# Editing a nanobody against an IPT/TIG domain-containing protein

The target was an IPT/TIG domain-containing protein from Rubrobacteraceae.

Target sequence: MSRRRRRRGPGSAKGRNRGGPRRRILITSASPTGEVKGPGTTIQAFVEAMDGSYLSRHDIDVYLDGQDMRFSYGRSSGRLTCSTGSLSSGTHTVEVEAYTEDDNGNSKTGRKRWTFMIKK

Starting nanobody, numbered sequentially along the chain: EVQLVESGGGLVQPGGSLTLSCAASGFTISSTPMAWYRQAPGKKRELVAFIDTSGDTQYMDSVKGRFTISRDNAKNSVYLQMNSLRAEDTAVYYCAAKNIKEDPRSWGQGTLVTVSS

Here is the predicted structure of the unmutated complex.
Amino acid sequence: MSRRRRRRGPGSAKGRNRGGPRRRILITSASPTGEVKGPGTTIQAFVEAMDGSYLSRHDIDVYLDGQDMRFSYGRSSGRLTCSTGSLSSGTHTVEVEAYTEDDNGNSKTGRKRWTFMIKK
Amino acid sequence: EVQLVESGGGLVQPGGSLTLSCAASGFTISSTPMAWYRQAPGKKRELVAFIDTSGDTQYMDSVKGRFTISRDNAKNSVYLQMNSLRAEDTAVYYCAAKNIKEDPRSWGQGTLVTVSS
């Protein structure tokens, strides 16, 4: 139930050139990224803290065209999966956000936004 | 069958260099994001370097400027060039294919790098 309030680091100018890899959550292998033969798809990505610590589903949000989505997350694999159901033809936007804190209270964050296209 | 075979590890003095290789079989690396991880005894496995299919790379902060991940699609291989090695770089290094259908953490046995005087 309770989602931790999102804290957007890196909100400072430093966030554009600072974020050491240890405090980053990488979102990689995002898919789909091109044309998808509809009617829907499965959104997938790896979501991993760079320092090797595990994340939980509660650390992650997935949005499709701005709507909160339910998803599955494998803690040890770092794999996120989200079934979309039927989508309209055209371009759809996915955003994945992740936030947690290390044992010292330092923020670890990641965000990735990408698109895919439903065809027919 | 998908396999990743790491090689090139060894004993090296501080300040030295090594090139790690990862030979892939059972899939084509040109369409697969790839990564190097490392794990030192008693520590968590860390994501050291990542390369996507477009060639964009990411590195952990402590290795930036010293390590370079690259791919050779013709040889179906990924490399990690490690320069200016430090004792803290001592670890078993693992290659992983970030194929969304496979668990990347189970794909290799690793190659040991020891940085010691």
């Amino acid at each position: 139930m309770s989602r931790r309030r999102r804290r957007r680091g890196p909100g400072s100018a430093k966030g554009r050139n600072r974020g050491g890899p240890r405090r980053r959550i990488l979102i990689t292998s995002a898919s789909p990224t091109g044309e998808v033969k509809g009617p829907g798809t499965t959104i997938q990505a790896f979501v991993e803290a760079m320092d090797g610590s595990y994340l939980s589903r509660h650390d992650i949000d997935v949005y499709l065209d701005g709507q909160d989505m339910r998803f599955s997350y494998g803690r040890s694999s770092g794999r996120l999966t989200c079934s979309t159901g039927s989508l309209s033809s055209g371009t759809h936007t996915v955003e994945v956000e992740a936030y947690t804190e290390d044992d010292n209270g330092n923020s670890k964050t990641g965000r990735k936004r990408w698109t895919f296209m439903i065809k027919k | 069958e998908v396999q990743l075979v790491e090689s090139g590890g060894g004993l090296v003095q501080p300040g030295g260099s090594l090139t790690l290789s990862c030979a892939a079989s059972g899939f084509t690396i040109s369409s697969t994001p790839m990564a190097w991880y490392r794990q030192a005894p008693g520590k968590k496995r860390e994501l050291v370097a990542f390369i996507d299919t477009s060639g964009d790379t990411q590195y952990m902060d402590s290795v930036k400027g010293r390590f370079t991940i690259s791919r050779d699609n013709a040889k179906n291989s990924v490399y990690l060039q490690m320069n200016s090695l430090r004792a803290e770089d001592t670890a078993v290094y693992y290659c992983a294919a970030k194929n969304i259908k496979e668990d990347p953490r189970s794909w290799g046995q690793g190659t040991l790098v020891t940085v010691s005087s």

Every structure and binding effect described here was predicted by computation, and none was measured.

## Mutant 1: I100F

Against the starting design, I100F was predicted to win on binding by a wide margin. In the binder's CDR3 loop, Ile100 had rested against target Gln44, Ala45 and Phe46. Phe100 kept all three contacts and also reached target Ser29. A backbone hydrogen bond to target Arg79 disappeared, as did a salt bridge between binder Glu46 and target Arg22. The broad aromatic ring probably covered this patch well enough to outweigh both losses. This mutant became the baseline, the design on which further edits were made.

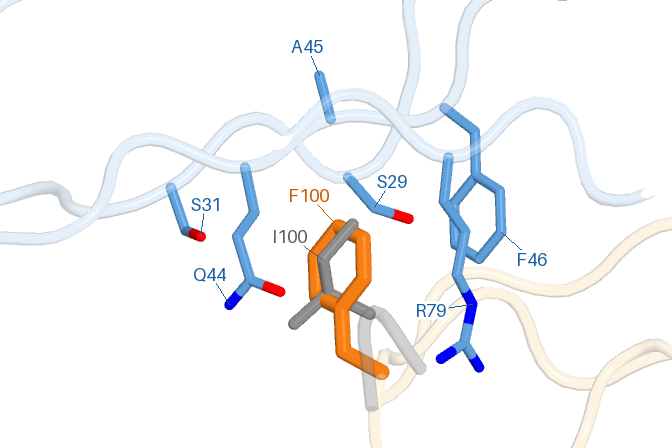
I100F, with the old side chain in gray, the new one in orange, and target Ser29, Ser31, Gln44, Ala45, Phe46 and Arg79 in blue. The close-ups each come from a single predicted structure, whose polar contacts are dashed; the text follows the consensus of the predictions, so the two can differ.

## Mutant 2: K98V

K98V was predicted to strongly disfavor complex formation. Lys98, also in CDR3, had made a backbone hydrogen bond to target Ser29, lain against target Phe46 and formed a salt bridge with target Glu48. Lysine suits such a site because it carries a positive charge at the end of a long hydrocarbon stem. Valine offers neither the reach nor the charge, which may explain why the mutant could not be placed reliably on the target. The baseline kept Lys98.

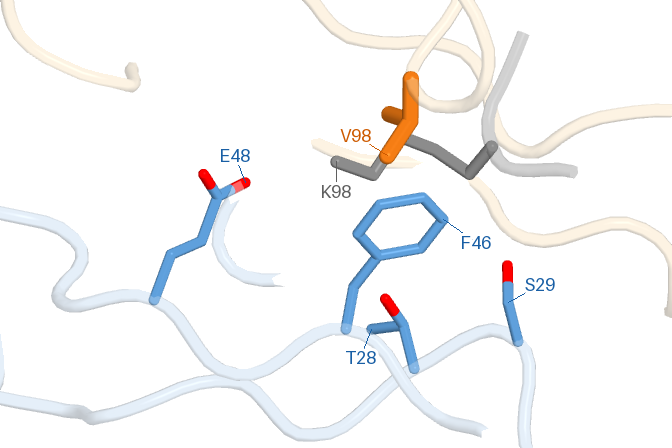
K98V beside target Thr28, Ser29, Phe46 and Glu48.

## Mutant 3: P104E

P104E was evaluated for its effect on binding, and the computed call was very unfavorable. Pro104 in CDR3 had only grazed target Arg79, and the mutant gave no dependable model of the complex, so the contacts did not explain the drop. Proline restricts the backbone and may have helped shape the loop, or a negative charge may have been unwelcome here. The edit was dropped.

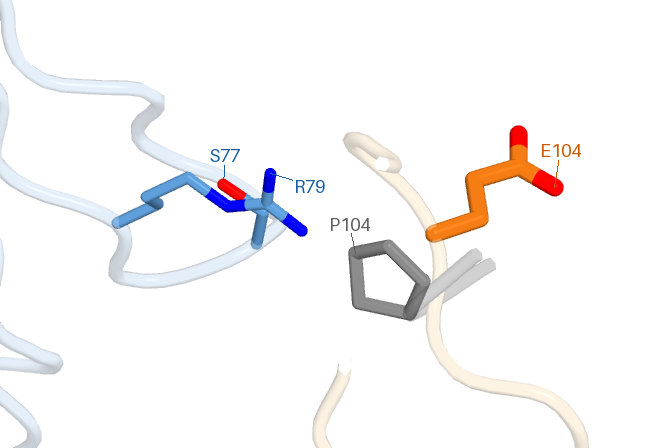
P104E with target Ser77 and Arg79.

## Mutant 4: Q58E+K98L+E102Y

The short version for Q58E+K98L+E102Y: much worse predicted binding. In the baseline, Gln58 of CDR2 hydrogen-bonded to target Arg24 and touched target Leu26, while Glu102 of CDR3 had no consistent partner. The mutant's position on the target was too uncertain to read new contacts. Losing the salt bridge from binder Lys98 to target Glu48 was a plausible cause, but the three edits could not be judged separately. None was kept.

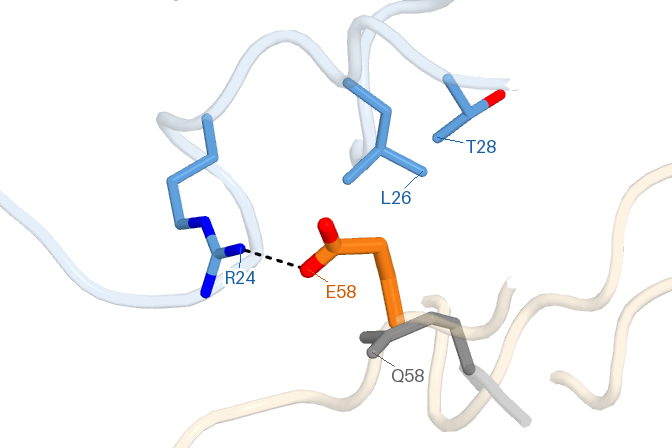
Q58E, one of the three edits, near target Arg24, Leu26 and Thr28.

## Mutant 5: K98A

Against the baseline, K98A was expected to lose heavily on binding. Alanine cut the side chain to a methyl group, leaving little to lay against target Phe46 and no charge to pair with target Glu48. No trustworthy bound arrangement emerged. Since alanine is small and unbranched, crowding by valine's branch seemed an unlikely explanation for the earlier loss. The baseline stood.

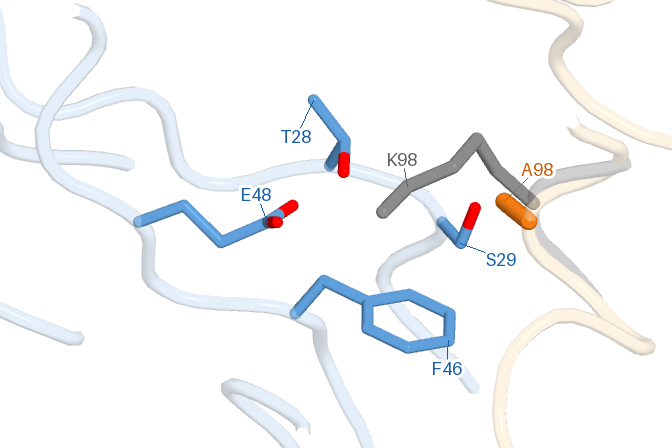
K98A laid onto the earlier design's pose, with target Thr28, Ser29, Phe46 and Glu48.

## Mutant 6: K98I+N99D+K101V

In the prediction, K98I+N99D+K101V sharply disfavored complex formation. Binder Asn99 had only brushed target Ser29, Phe46 and Arg79, and binder Lys101 had scarcely reached that arginine, so Lys98 had the most contacts to lose. Together the edits took two positive charges from CDR3 and added a negative one. The complex could not be modelled with confidence, no single edit could be blamed, and the set was discarded.

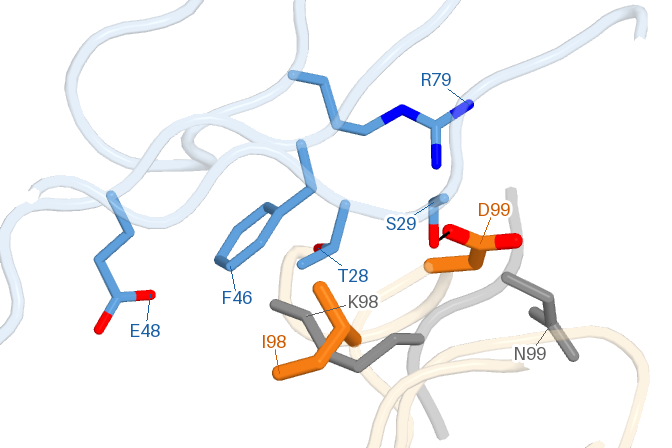
K98I and N99D with target Thr28, Ser29, Phe46, Glu48 and Arg79.

## Mutant 7: K98F

When K98F was assessed for binding, the predicted verdict was strongly unfavorable. An aromatic ring could in principle stack on target Phe46, but it could not replace lysine's salt bridge to target Glu48. The mutant found no well-defined placement, suggesting that hydrophobic bulk was not enough. Lys98 stayed.

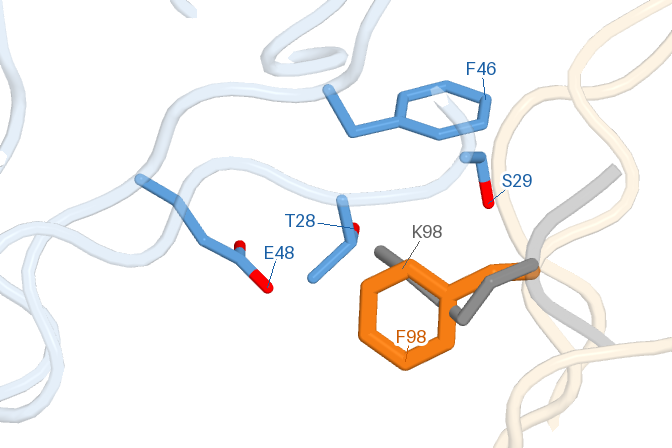
K98F alongside target Thr28, Ser29, Phe46 and Glu48.

## Mutant 8: K98M

In brief, K98M gave far worse computed binding. Methionine is long, flexible and unbranched, a reasonable stand-in for lysine without the charge. Even so, the binding geometry became uncertain. This was the clearest hint that pairing with target Glu48 mattered beyond the contact with target Phe46. The baseline was unchanged.

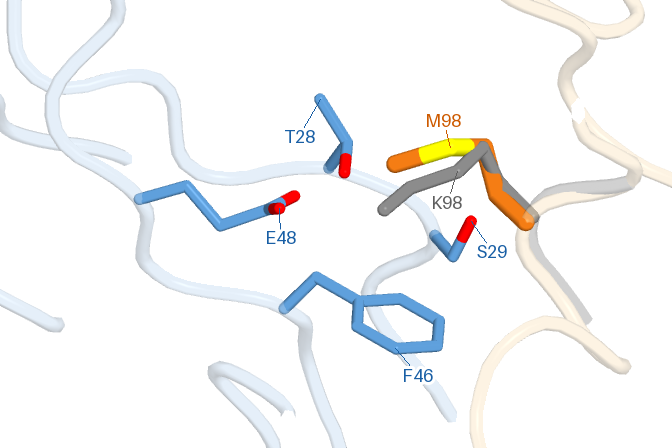
K98M superimposed on the earlier design's pose, with target Thr28, Ser29, Phe46 and Glu48.

## Mutant 9: F50Y+N99D+R105E

Compared with the baseline, F50Y+N99D+R105E won on predicted binding. In CDR2, Tyr50 preserved phenylalanine's contact with target Thr28 and added a hydrogen bond to the backbone of target Ser29. In CDR3, Asp99 stayed at the fringe, just touching target Phe46 and Arg79. Binder Arg105 had paired with target Glu48 in the starting design but had no steady partner in this baseline, whereas Glu105 hydrogen-bonded to target Ser76.

Either new bond could have helped, as could a more negative loop facing an arginine-rich target. Their shares could not be separated, and all three edits entered the baseline.

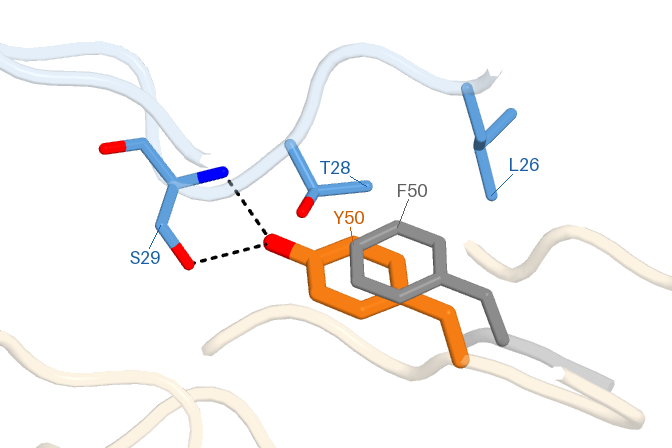
F50Y, one of the three edits, near target Leu26, Thr28 and Ser29.

## Mutant 10: F100I

F100I, a return to the starting residue, was computed to greatly disfavor complex formation. Binder Phe100 had contacted target Ser29, Gln44, Ala45, Phe46 and Arg79. Isoleucine packed against only the first two, although it made a backbone hydrogen bond to Arg79. Binder Glu46 also lost touch with target Asp51, and binder Pro104 with target Ser77 and Arg79. The ring appeared to help seat the wider interface, and it was retained.

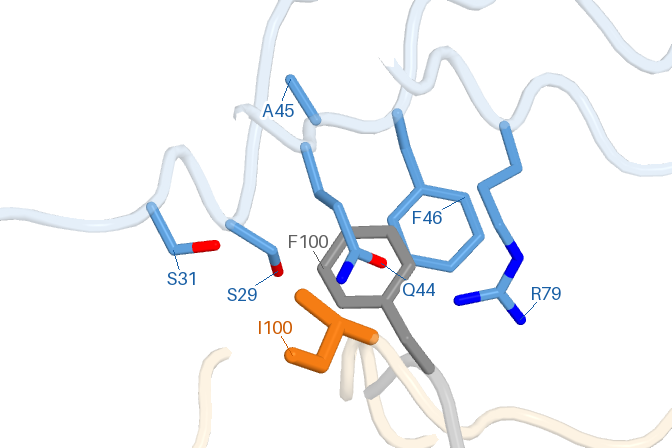
F100I among target Ser29, Ser31, Gln44, Ala45, Phe46 and Arg79.

## Mutant 11: E102I

E102I was examined for its effect on binding, and the predicted call was favorable. Both residues at this CDR3 position made a backbone hydrogen bond to target Arg79, so direct contacts did not explain the gain. Nearby, binder Phe100 gained its own backbone hydrogen bond to Arg79 and gave up its contact with target Ser29. Isoleucine, which branches close to the backbone, may have steadied a useful loop shape. The edit joined the baseline.

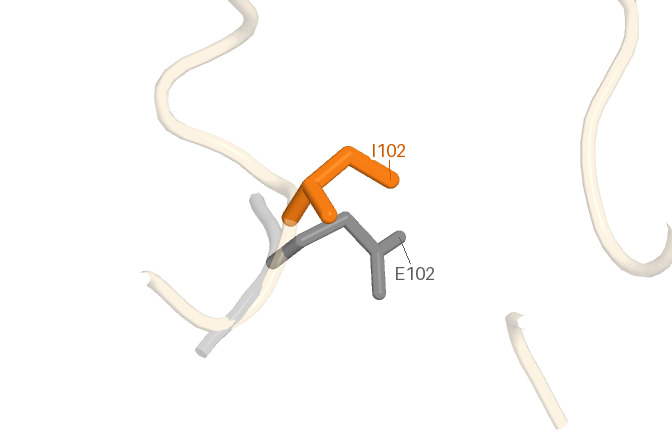
E102I, with no target residue close enough to be drawn.

## Mutant 12: F100M

The upshot for F100M: worse predicted binding. Binder Met100 kept the packing against target Gln44, Ala45, Phe46 and Arg79, along with the backbone hydrogen bond, but missed target Leu80. A flexible hydrophobic chain seemed to do only part of the work of a rigid, flat ring. Phe100 remained.

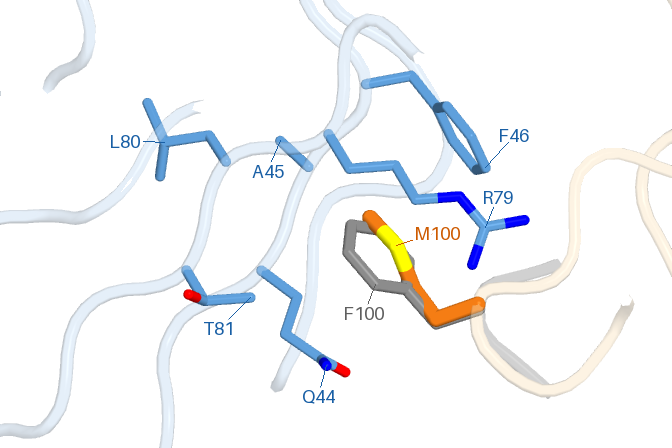
F100M with target Gln44, Ala45, Phe46, Arg79, Leu80 and Thr81.

## Mutant 13: Y50L

Set against the baseline, Y50L lost on modelled binding. Leucine still touched target Thr28, as tyrosine had, but the framework contacts shifted. Binder Leu47 lost target Leu26, binder Glu46 lost target Asp51, and binder Lys44 moved from target Gly52 to Tyr54. An aromatic ring at position 50 may have supported the fit of the neighboring framework. The edit was not kept.

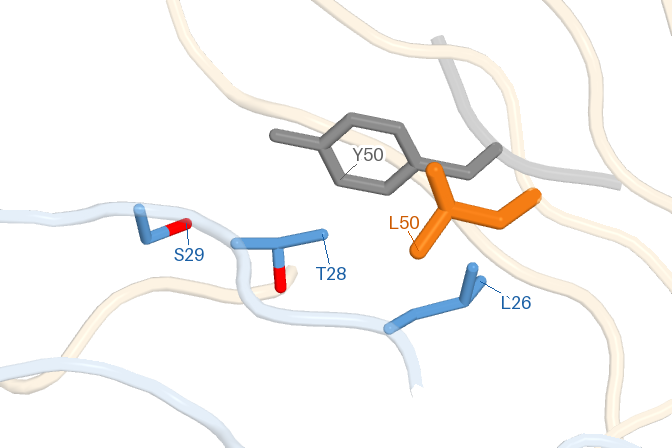
Y50L beside target Leu26, Thr28 and Ser29.

## Mutant 14: Y50F

Y50F was predicted to leave complex formation essentially unaffected. Binder Phe50 held the contact with target Thr28 and added one with target Leu26. Tyrosine's hydrogen bond to target Ser29 was already absent from this baseline. Taken with the leucine result, this suggested that the ring mattered more than its hydroxyl. The baseline kept Tyr50.

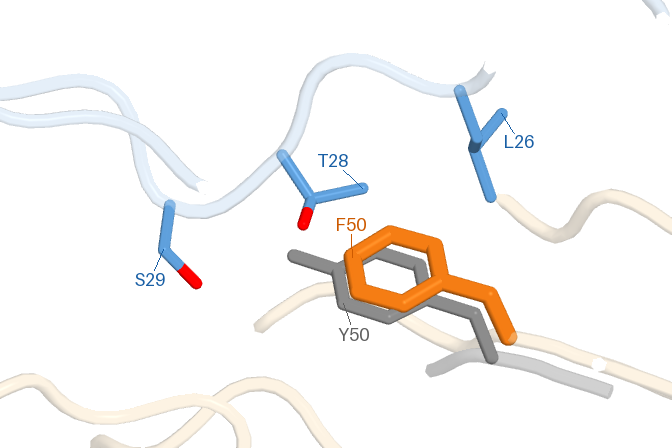
Y50F beside target Leu26, Thr28 and Ser29.

## Mutant 15: Y59S

Y59S was assessed for binding, and the computed verdict was unfavorable. Serine at this CDR2 position preserved the backbone hydrogen bond to target Arg24, and the only contact lost was between binder Lys44 and target Ser53. That offered little explanation, though the tyrosine ring may have braced the nanobody's own structure. Tyr59 stayed.

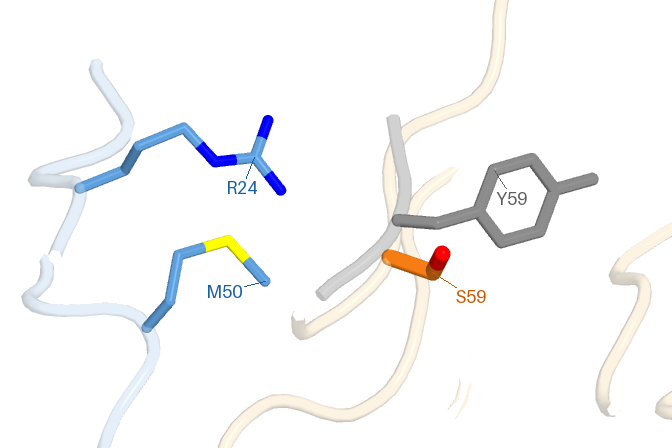
Y59S with target Arg24 and Met50.

## Mutant 16: E105Y

The short version for E105Y: no real change in expected binding. Binder Glu105 only skimmed target Ser76 in this baseline, and tyrosine did the same. A tie between such different side chains suggested a peripheral position with no particular need for glutamate. The edit was not carried forward.

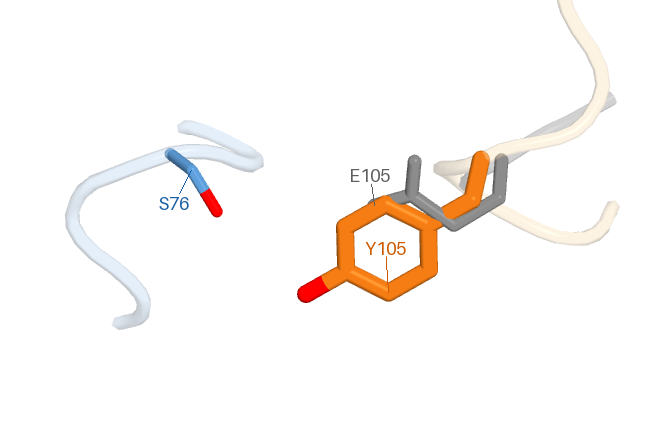
E105Y near target Ser76.

## Mutant 17: Q58S

Against the baseline, Q58S was predicted to lose on binding. Binder Ser58 still touched target Leu26 but lacked glutamine's hydrogen bond to target Arg24, probably because it was too short. Binder Lys44 traded target Gly52 and Ser53 for Tyr54, and binder Glu46 parted from target Asp51. A new contact between binder Tyr50 and target Leu26 apparently did not compensate. Gln58 was retained.

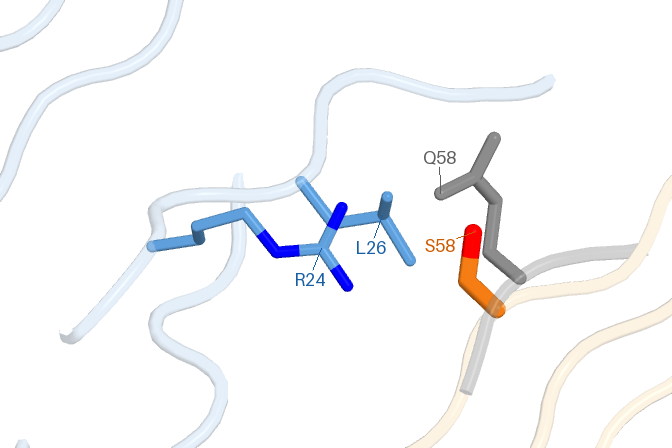
Q58S next to target Arg24 and Leu26.

## Mutant 18: Q58E+K98L+P104R

As modelled, Q58E+K98L+P104R disfavored complex formation. Binder Glu58 formed a salt bridge with target Arg24, while binder Tyr59 lost its backbone hydrogen bond to that residue. Binder Leu98 kept the backbone bond to target Ser29 and lay against target Thr28 and Phe46, but could not pair with target Glu48. Binder Arg104 took over that salt bridge and also touched Phe46, in place of proline's contact with target Arg79.

This substitute charge may explain why the loss was milder than in the other mutants lacking Lys98, although the baseline and accompanying edits also differed. The set was not adopted.

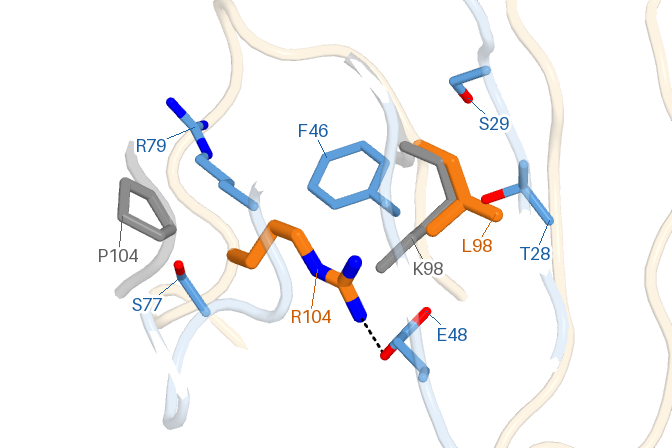
K98L and P104R with target Thr28, Ser29, Phe46, Glu48, Ser77 and Arg79.

## Mutant 19: F100N

F100N was evaluated for binding, and the predicted call was highly unfavorable. Binder Asn100 made new hydrogen bonds to target Ser31 and the backbone of target Ser29, but of the ring's packing partners it kept only Gln44. Binder Leu47 also lost its contact with target Leu26 and its backbone bond to target Met50. Polar groups must give up water to bond with each other, so the new bonds probably repaid little of the lost hydrophobic burial. The baseline kept Phe100.

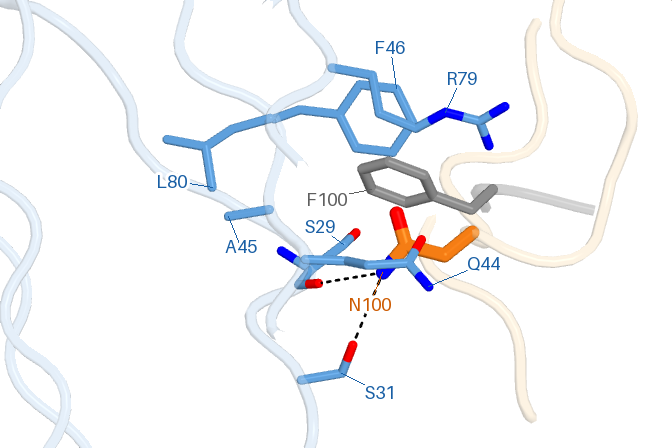
F100N among target Ser29, Ser31, Gln44, Ala45, Phe46, Arg79 and Leu80.

## The final design

The best design was mutant 11, which carried F50Y+N99D+I100F+E102I+R105E and was predicted to bind far better than the start.

Final sequence: EVQLVESGGGLVQPGGSLTLSCAASGFTISSTPMAWYRQAPGKKRELVAYIDTSGDTQYMDSVKGRFTISRDNAKNSVYLQMNSLRAEDTAVYYCAAKDFKIDPESWGQGTLVTVSS

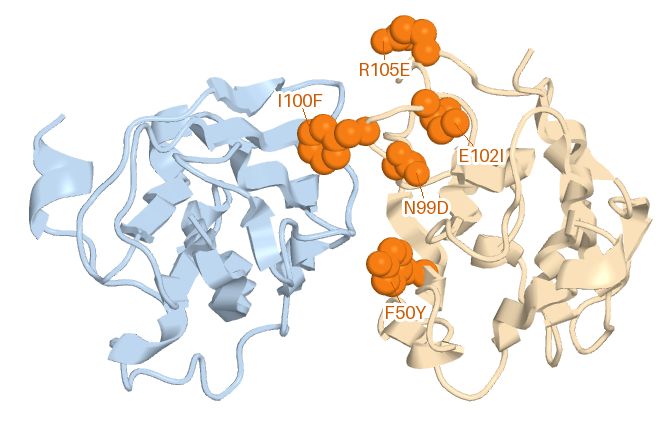
The whole final complex, with the target in pale blue, the binder in pale orange and the side chains that differ from the start as orange spheres.

## What this target wants from a binder

The predictions favored two CDR3 anchors around target Phe46. One was phenylalanine at position 100, spread over target Gln44 to Phe46, Arg79 and Leu80. The other was lysine at 98, paired with target Glu48. In the same loop, isoleucine was preferred to glutamate at 102, and proline to glutamate at 104. Position 105 accepted glutamate or tyrosine, and Asp99 was never tested alone.

In CDR2, the predictions favored an aromatic ring at 50 against target Thr28, glutamine at 58 reaching target Arg24, and tyrosine at 59. The unedited framework completed the modelled interface, with binder Tyr37 bonding to target Glu48, and binder Lys44, Glu46 and Leu47 lining the target loop from Met50 to Ser53.

The changes to avoid, by these predictions, were removing the positive charge at 98, replacing the ring at 100 with an aliphatic or small polar side chain, putting glutamate at 104, and shrinking the side chains at 50, 58 or 59.